# Fitting an antibody to a flavin reductase surface

A surface that mixes hydrophobic side chains, charges and exposed backbone poses a chemical problem: a binder must cover the nonpolar parts without leaving buried polar groups unpaired. Here that surface belongs to a flavin reductase family protein from the Terrabacteria group, and the binder is an antibody Fv. All structures and binding effects below are computed predictions, not experimental measurements.

Target sequence: MPGGAVDTTREFRNAMGRFATGITVVSTQVDGKVHGMTANGFMSVSLSPRLVLVSIREEARIRGLLERSGTYGVSVLSRGHRLVSDHFAGRRGAPPPDGFVELEGVPVVADALTHLAARIVAIHPAGDHLLYLGEVLDFAERQGEPLIFHGGRYRELGAETDARVIWHELSNTWF

Starting antibody: VH: EVQLVESGGGLVQPGGSLRLSCAASGYTSNKGIIHWVRQAPGKGLEWVARVTQDSGETSYNQKFKGRFTLSVDNSKNTAYLQMNSLRAEDTAVYYCARGTLRWWGQGTLVTVSS VL: DIQMTQSPSSLSASVGDRVTITCRSSQSLSTWVIPNYLHWYQQKPGKAPKLLIYTFSNLASGVPSRFSGSGSGTDFTLTISSLQPEDFATYFCSQDNFLSSTFGQGTKVEIK

A model of the two together, with the target as the first chain:
């Protein structure tokens, strides 16, 4: 039967997958142990004050740990971090990262492109997710190319086009 | 390792002004949050204000709004607390602290007395 | 503003004693929607405060396990399970949120 019950969840995920993202590991520390989860539900929110947002499923194991610690780290993954992404997404046999470092007392993946430490300042229920608004305590970056998520697959950043964006001229458009 | 050193305390007459400094050193980025917290002799701790080091964004305890002003000098990795119209009750040790009040300096004494 | 009230204001205890200090907030400290976080600090004379417990019950790095924090809502407790000579100090609770921080008036722990 063509067109049997359409999987509307899959259709929605496919549509959202057209919006390419980077990939992060969201991390925290409780009882001396680091916990992490791969996420692309991350956004920058505000420049003044510096706010970020992560979207976490209600059932995720890290959820209660975030609420216990009150903090999270965000590690923007590089093109070489596919296995780290798999590991914190729960893929069997994927090796852990080489290590974590602390930024403002918050664990982040040692060799990530961006390290960001945040304190949770608001928690908003949003359907089957919770939104964790974070005030940035500190951040740092290093050079490198990101790991990209598009169409449900890992991708590499493509070549730069000839078009350029000038941040200050389009400030109402760009973060 | 982060270290915070306060300076600029001293004796000042009522109605006077004083500027305190909080210099950070070590591996500290200049993008963190610096707080000022004070403690009158024999009394408890009182949060004064905070500033984001590089952007200069501030938040104040309303008790001090209008009299105290925070600023930053990113080239010196230093935050400042400008205190004006000082009163005897402003006599305290003034501490700077970082982040969520996790790391503290050793404090600088301000005495307001005629 | 959220007022923090500690009790007792002072206590005397011997090495090895179990010590309990309480902190009460003027309104419930929610960890939901807009979290207000409760912390505990130790301060020795002439020294800066030292963070002991953050976010209700988490031990700060290097803090001995004899320290513990508990409580919810408006009532919070710092416990020292077996008092040591270096624990004679003044202890403060605090709460903070996105906008401000407030501290309790302190509890002085003295040698008996």
């Amino acid at each position: 039967m063509p067109g049997g019950a359409v999987d509307t969840t899959r259709e929605f995920r496919n549509a959202m997958g057209r919006f390419a993202t980077g990939i992060t590991v969201v991390s925290t520390q409780v009882d001396g142990k680091v916990h992490g989860m791969t996420a692309n539900g991350f956004m920058s929110v505000s420049l003044s004050p510096r706010l970020v947002l992560v979207s976490i499923r209600e059932e995720a194991r890290i959820r209660g740990l975030l609420e216990r610690s009150g903090t999270y780290g965000v590690s923007v993954l590089s093109r070489g971090h596919r296995l780290v992404s798999d590991h914190f997404a729960g893929r069997r046999g994927a090796p852990p990262p080489d290590g974590f470092v602390e930024l403002e007392g918050v664990p982040v993946v040692a060799d990530a492109l961006t390290h960001l430490a945040a304190r949770i300042v608001a928690i908003h229920p949003a359907g089957d997710h919770l939104l964790y608004l974070g005030e940035v305590l500190d951040f740092a970056e290093r050079q490198g190319e990101p790991l990209i998520f598009h169409g449900g697959r890992y991708r590499e950043l493509g070549a730069e086009t000839d078009a350029r964006v000038i941040w200050h001229e389009l400030s109402n458009t760009w973060f | 390792e982060v270290q915070l050193v306060e300076s600029g305390g001293g004796l000042v007459q009522p109605g006077g002004s004083l500027r305190l400094s909080c210099a950070a050193s070590g591996y500290t980025s200049n993008k963190g949050i610096i707080h000022w917290v004070r403690q009158a002799p024999g009394k408890g701790l009182e949060w004064v204000a905070r500033v984001t080091q590089d952007s200069g964004e501030t938040s104040y305890n309303q008790k001090f709004k209008g009299r105290f002003t925070l600023s930053v000098d990113n080239s010196k990795n230093t935050a400042y607390l400008q205190m004006n119209s000082l009163r005897a009750e402003d006599t305290a040790v003034y501490y700077c602290a970082r982040g969520t009040l996790r790391w503290w300096g050793q404090g600088t004494l301000v005495t307001v007395s005629s | 503003d959220i007022q923090m009230t500690q009790s007792p204001s002072s206590l005397s205890a011997s090495v090895g004693d179990r010590v309990t200090i309480t902190c009460r907030s003027s309104q419930s400290l929610s960890t939901w929607v807009i979290p207000n976080y409760l912390h505990w600090y130790q301060q020795k004379p002439g020294k800066a405060p030292k963070l002991l417990i953050y976010t209700f019950s988490n031990l700060a790095s290097g803090v001995p396990s004899r320290f513990s924090g508990s409580g919810s809502g408006t009532d919070f407790t710092l416990t020292i399970s077996s008092l040591q000579p270096e624990d004679f100090a003044t202890y403060f609770c605090s709460q903070d949120n996105f906008l401000s921080s407030t501290f309790g008036q302190g509890t002085k722990v003295e040698i008996k």

Antibody residues are marked HC (heavy chain) or LC (light chain) and numbered sequentially along each chain; unmarked residues are the target's. Each candidate is made from, and compared with, the best design so far, called the template.

## The heavy-chain loops and the strand edge

The first candidate combines HC K31Y in CDR-H1 with HC E57S in CDR-H2. The lysine rests on F139, the glutamate on S48 and P49. Our model estimates that the pair greatly diminishes binding. No reliable pose emerges, so neither mutation can be singled out.

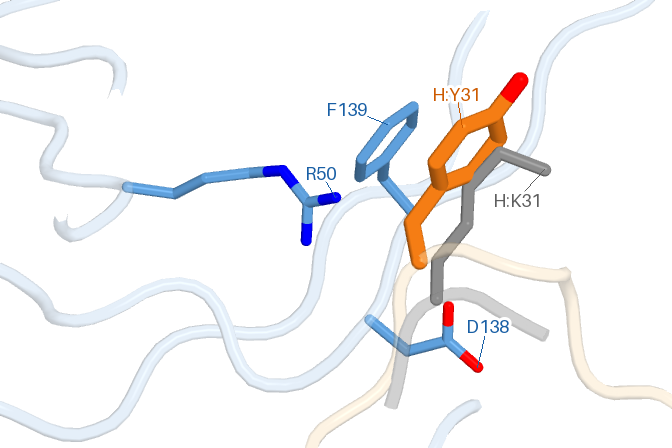
HC K31Y near target R50, D138 and F139, with the old side chain gray, the new one orange and target residues blue. In every panel, a dashed line is a polar contact in that particular model; some don't hold up in repeat predictions, and the text doesn't count them.

LC Y37S, in CDR-L1, replaces a tyrosine that lies against G70 and R119 and hydrogen-bonds to the I120 backbone. The mutation is expected to lower affinity. Serine bonds to R119, but LC W32 leaves P125 and L130, and LC V33 loses its backbone bond to I123, suggesting that this loop loosens.

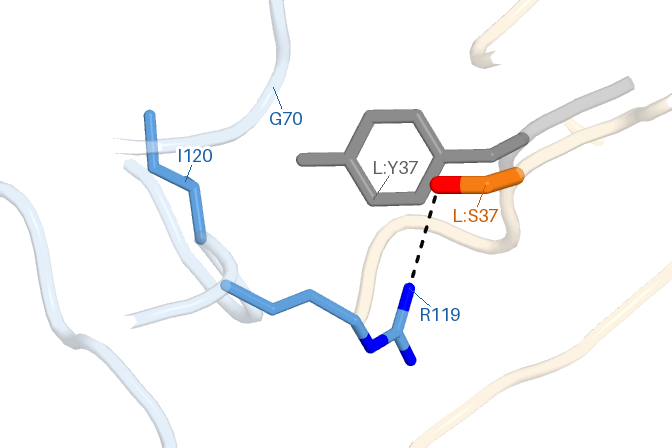
LC Y37S near target G70, R119 and I120.

Next come HC T100I, LC P35V and LC N97Y together. The CDR-H3 threonine touches R119 and L137, the proline covers V121 through I123, and the CDR-L3 asparagine bonds through its backbone to R119. There is reason to expect stronger binding, and this becomes the template. Isoleucine keeps the threonine's contacts, while tyrosine only grazes V121. Valine, which has the amide hydrogen that proline lacks, adds a backbone bond to V121, a plausible but unisolated contribution.

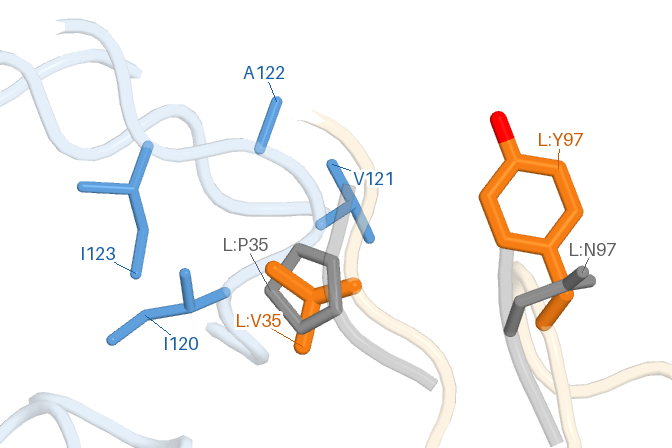
LC P35V and LC N97Y beside target I120 through I123.

LC Y37S now returns with HC N30S. The tyrosine contacts G70, R119 and I120; the asparagine has no stable partner. Our model estimates that the pair boosts binding, and both mutations are kept. Neither serine makes a lasting contact, so the contacts leave the gain unexplained. The altered neighboring loop or the second mutation could account for the reversal.

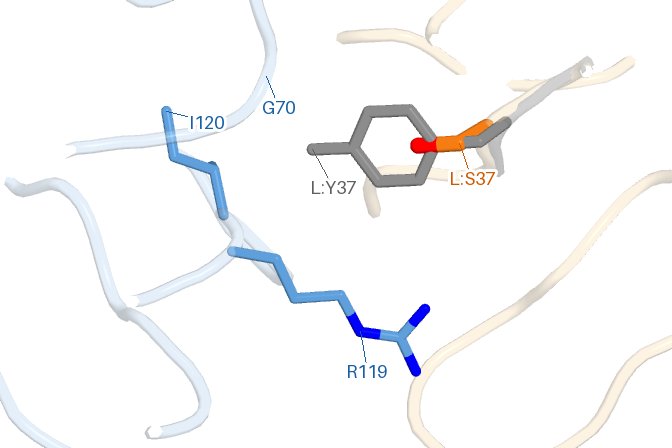
LC Y37S with target G70, R119 and I120.

## CDR-H1, CDR-H2 and CDR-L1

HC G32N and HC E57V replace a glycine that skims E104, L137 and D138, and the glutamate, now hydrogen-bonded to S48. They are expected to lower affinity sharply. The model finds no dependable pose; crowding at the glycine site or loss of the polar contact could be responsible.

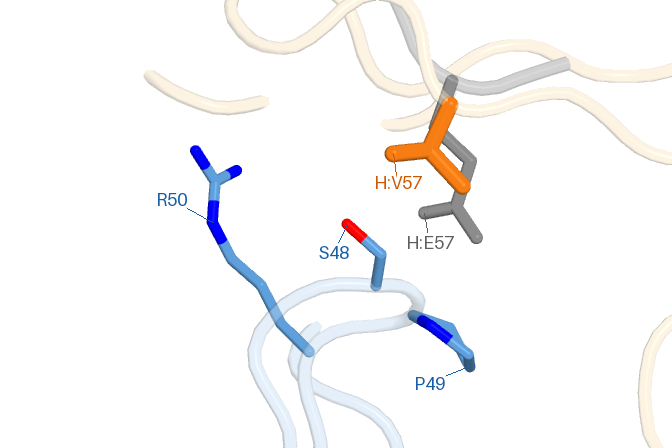
HC E57V near target S48, P49 and R50.

LC W32G removes a tryptophan lying on I123, P125 and L130. There is reason to expect that this strengthens binding, and the candidate becomes the template. Glycine has no steady contact, but LC V33 reaches H124, and HC S29 gains a bond to the F139 backbone. A smaller, more flexible residue may let the loop settle better.

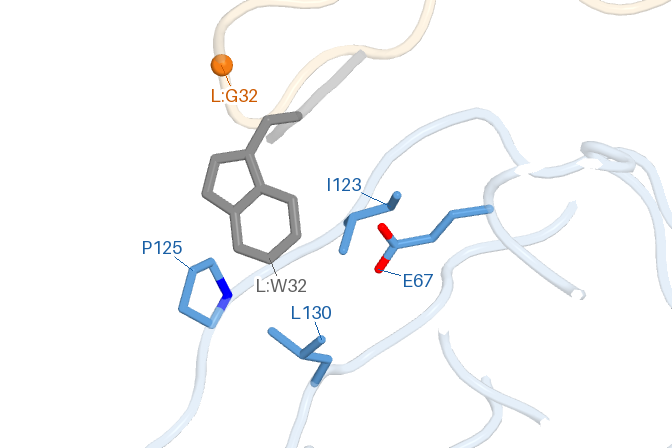
LC W32G with target I123, P125 and L130.

Another candidate pairs HC I100V, at the L137 contact, with LC V35L, over V121 through I123. Our model estimates diminished binding. Leucine keeps the backbone bond but packs only against I123, and LC S37 loses a bond it has by now formed with R119. The β-branched valine may fit this strand better, although shortening HC I100 could also matter.

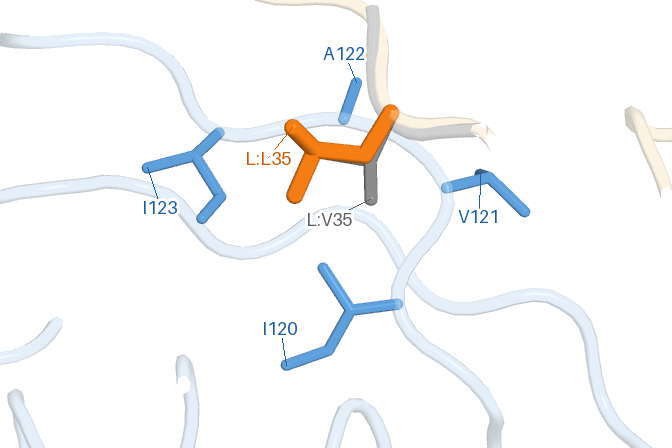
LC V35L beside target I120 through I123.

## CDR-L3 and its surroundings

HC K31M, LC N58W and LC D96E alter the F139 contact, a CDR-L2 hydrogen bond to the R68 backbone, and a salt bridge with R119, respectively. The combination is expected to lower affinity greatly. Without a trustworthy pose, the loss cannot be assigned to any one mutation.

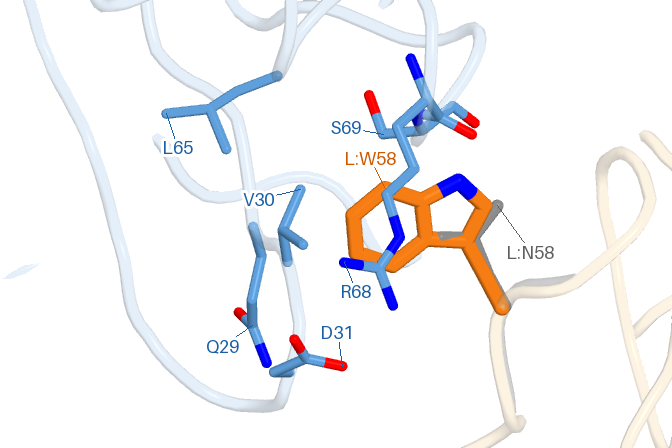
LC N58W, overlaid on the template's pose, near target L65, R68 and S69.

LC L99Y replaces a leucine that touches L137. There is reason to expect binding that is neither stronger nor weaker, so the template stands. Tyrosine lies against P49 while HC I33 takes up contact with L137, apparently an even exchange.

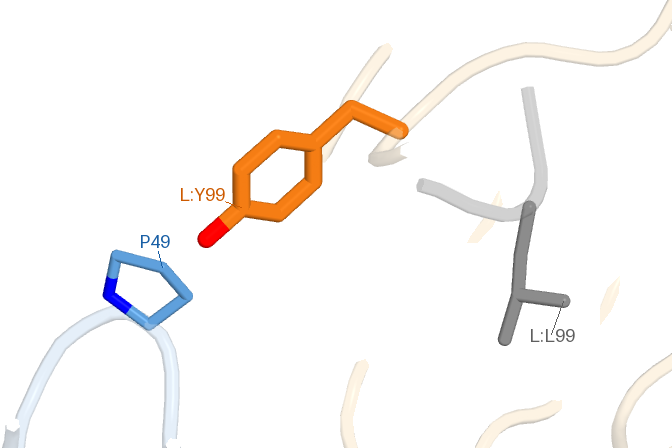
LC L99Y near target P49, with the earlier binder overlaid on the new pose.

LC Y97N restores asparagine where tyrosine only brushes R119 and V121. Our model estimates that this diminishes binding. The backbone bond to R119 returns, but HC S29 loses its bonds to D138 and F139, LC S37 releases R119, and HC R50 approaches that like charge. Tyrosine may therefore help indirectly, by positioning the loops.

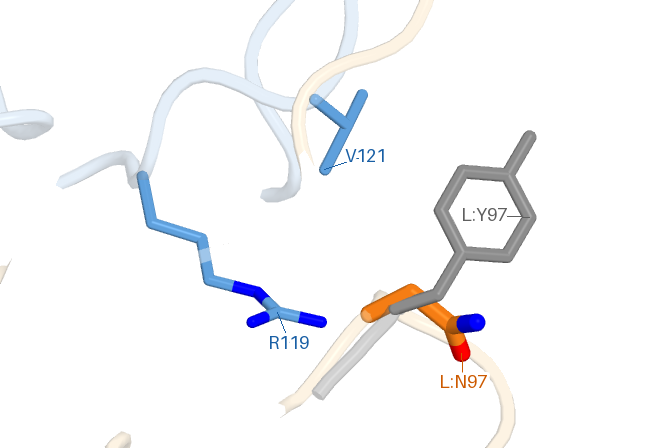
LC Y97N near target R119 and V121.

In CDR-L1, LC V33K changes a residue that touches H124 and pairs its backbone with I123. It is expected to leave affinity essentially intact, and is not adopted. Lysine loses the H124 contact but retains the backbone bond, which probably matters more than the side chain.

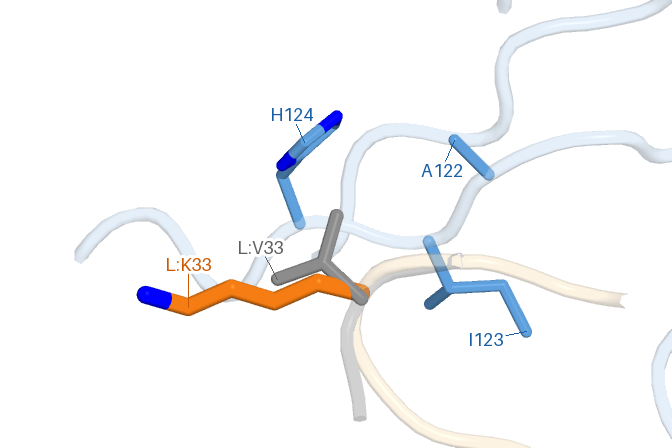
LC V33K beside target A122, I123 and H124.

LC D96G and LC F98Y change the aspartate paired with R119 and the ring lying on P49, L51, V121 and E135. There is reason to expect weaker binding. Tyrosine keeps all the ring's partners, whereas glycine cannot form the salt bridge. The missing charge is the likelier cause, though the two are not tested separately.

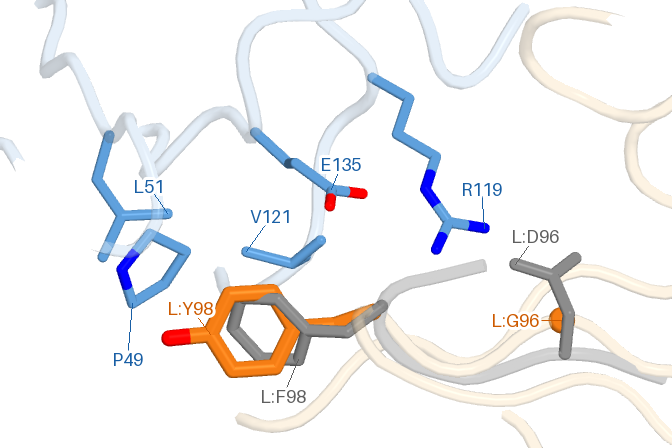
LC D96G and LC F98Y among target P49, L51, R119, V121 and E135.

## The polar rim and the R119 neighborhood

HC S29L, HC I33M and HC E57T replace the serine bonded to D138 and F139, an isoleucine grazing E135 through L137, and the glutamate at S48 and P49. Our model estimates that they diminish binding. Methionine packs against E135 and threonine still bonds to S48, but leucine finds no stable partner. Losing the serine's hydrogen bonds is a plausible cause.

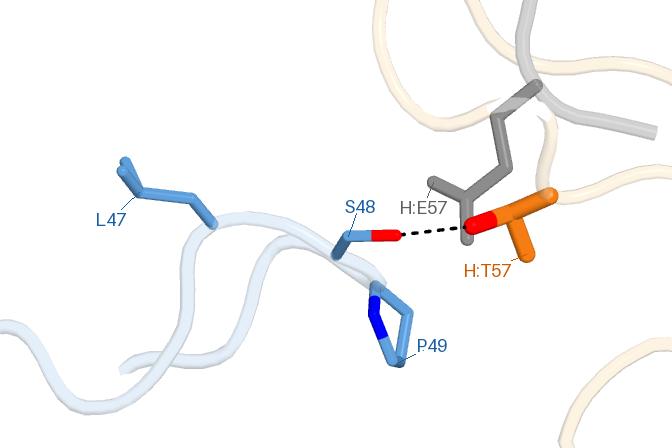
HC E57T near target L47, S48 and P49.

LC S37R replaces the serine bonded to R119. It is expected to lower affinity. Arginine reaches the G70 and I120 backbones but puts a positive charge beside R119, and LC V35 loses its bond to V121. Repulsion and bulk may both contribute.

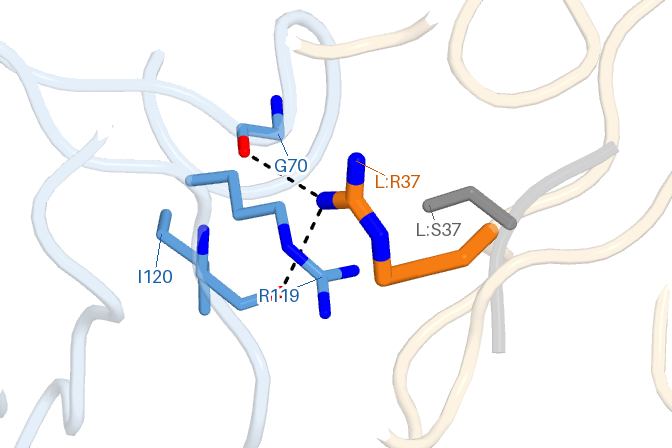
LC S37R near target G70, R119 and I120.

LC S37Y exchanges the same serine, with its R119 bond, for the original tyrosine. There is reason to expect weaker binding. The ring regains its contacts with G70, R119 and I120, but LC V35 leaves A122 and LC F98 leaves L51. Bulk seems to displace these neighbors in this template, although the starting design favors tyrosine.

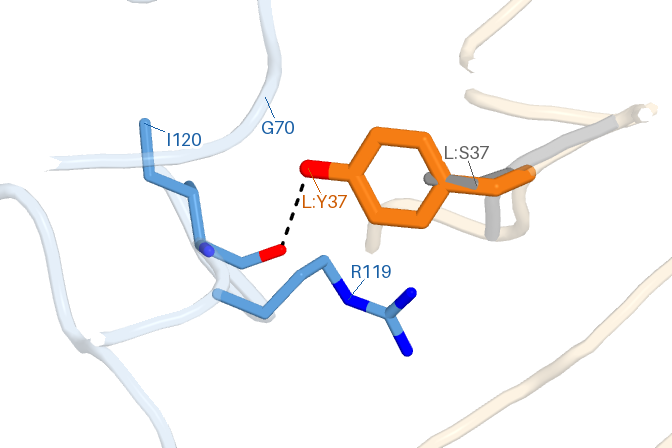
LC S37Y with target G70, R119 and I120.

## What the site asks of a binder

The best design carries HC N30S and T100I with LC W32G, P35V, Y37S and N97Y. It is predicted to bind far better than the starting antibody, with a confidently modelled interface.

Final antibody: VH: EVQLVESGGGLVQPGGSLRLSCAASGYTSSKGIIHWVRQAPGKGLEWVARVTQDSGETSYNQKFKGRFTLSVDNSKNTAYLQMNSLRAEDTAVYYCARGILRWWGQGTLVTVSS VL: DIQMTQSPSSLSASVGDRVTITCRSSQSLSTGVIVNSLHWYQQKPGKAPKLLIYTFSNLASGVPSRFSGSGSGTDFTLTISSLQPEDFATYFCSQDYFLSSTFGQGTKVEIK

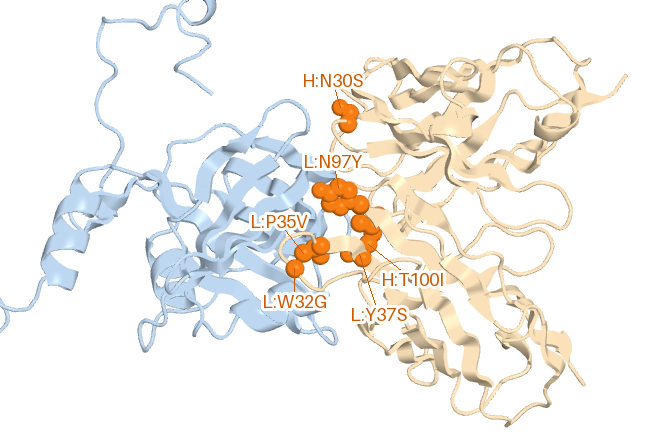
The final complex, with the target pale blue, the binder pale orange and side chains that differ from the start as orange spheres.

The predictions favor backbone pairing with V121 and I123 through LC V35 and LC V33, with valine at the former and some side-chain freedom at the latter. Hydrophobic cover comes from LC F98 over P49, L51 and V121, and from HC I100 on L137. Charges are matched: LC D96 with R119, HC R50 with E135, HC D54 with target R50, and HC R98 with E104 and D138. Small polar residues serve at HC S29 and LC S37, and tyrosine is preferred to asparagine at LC 97.

In the final setting, the predictions argue against bulk at LC 32 and LC 37, and against positive charge beside R119. HC K31, HC G32, HC E57 and LC N58 are prudently retained, since every candidate altering them is predicted to bind worse, though always alongside other mutations.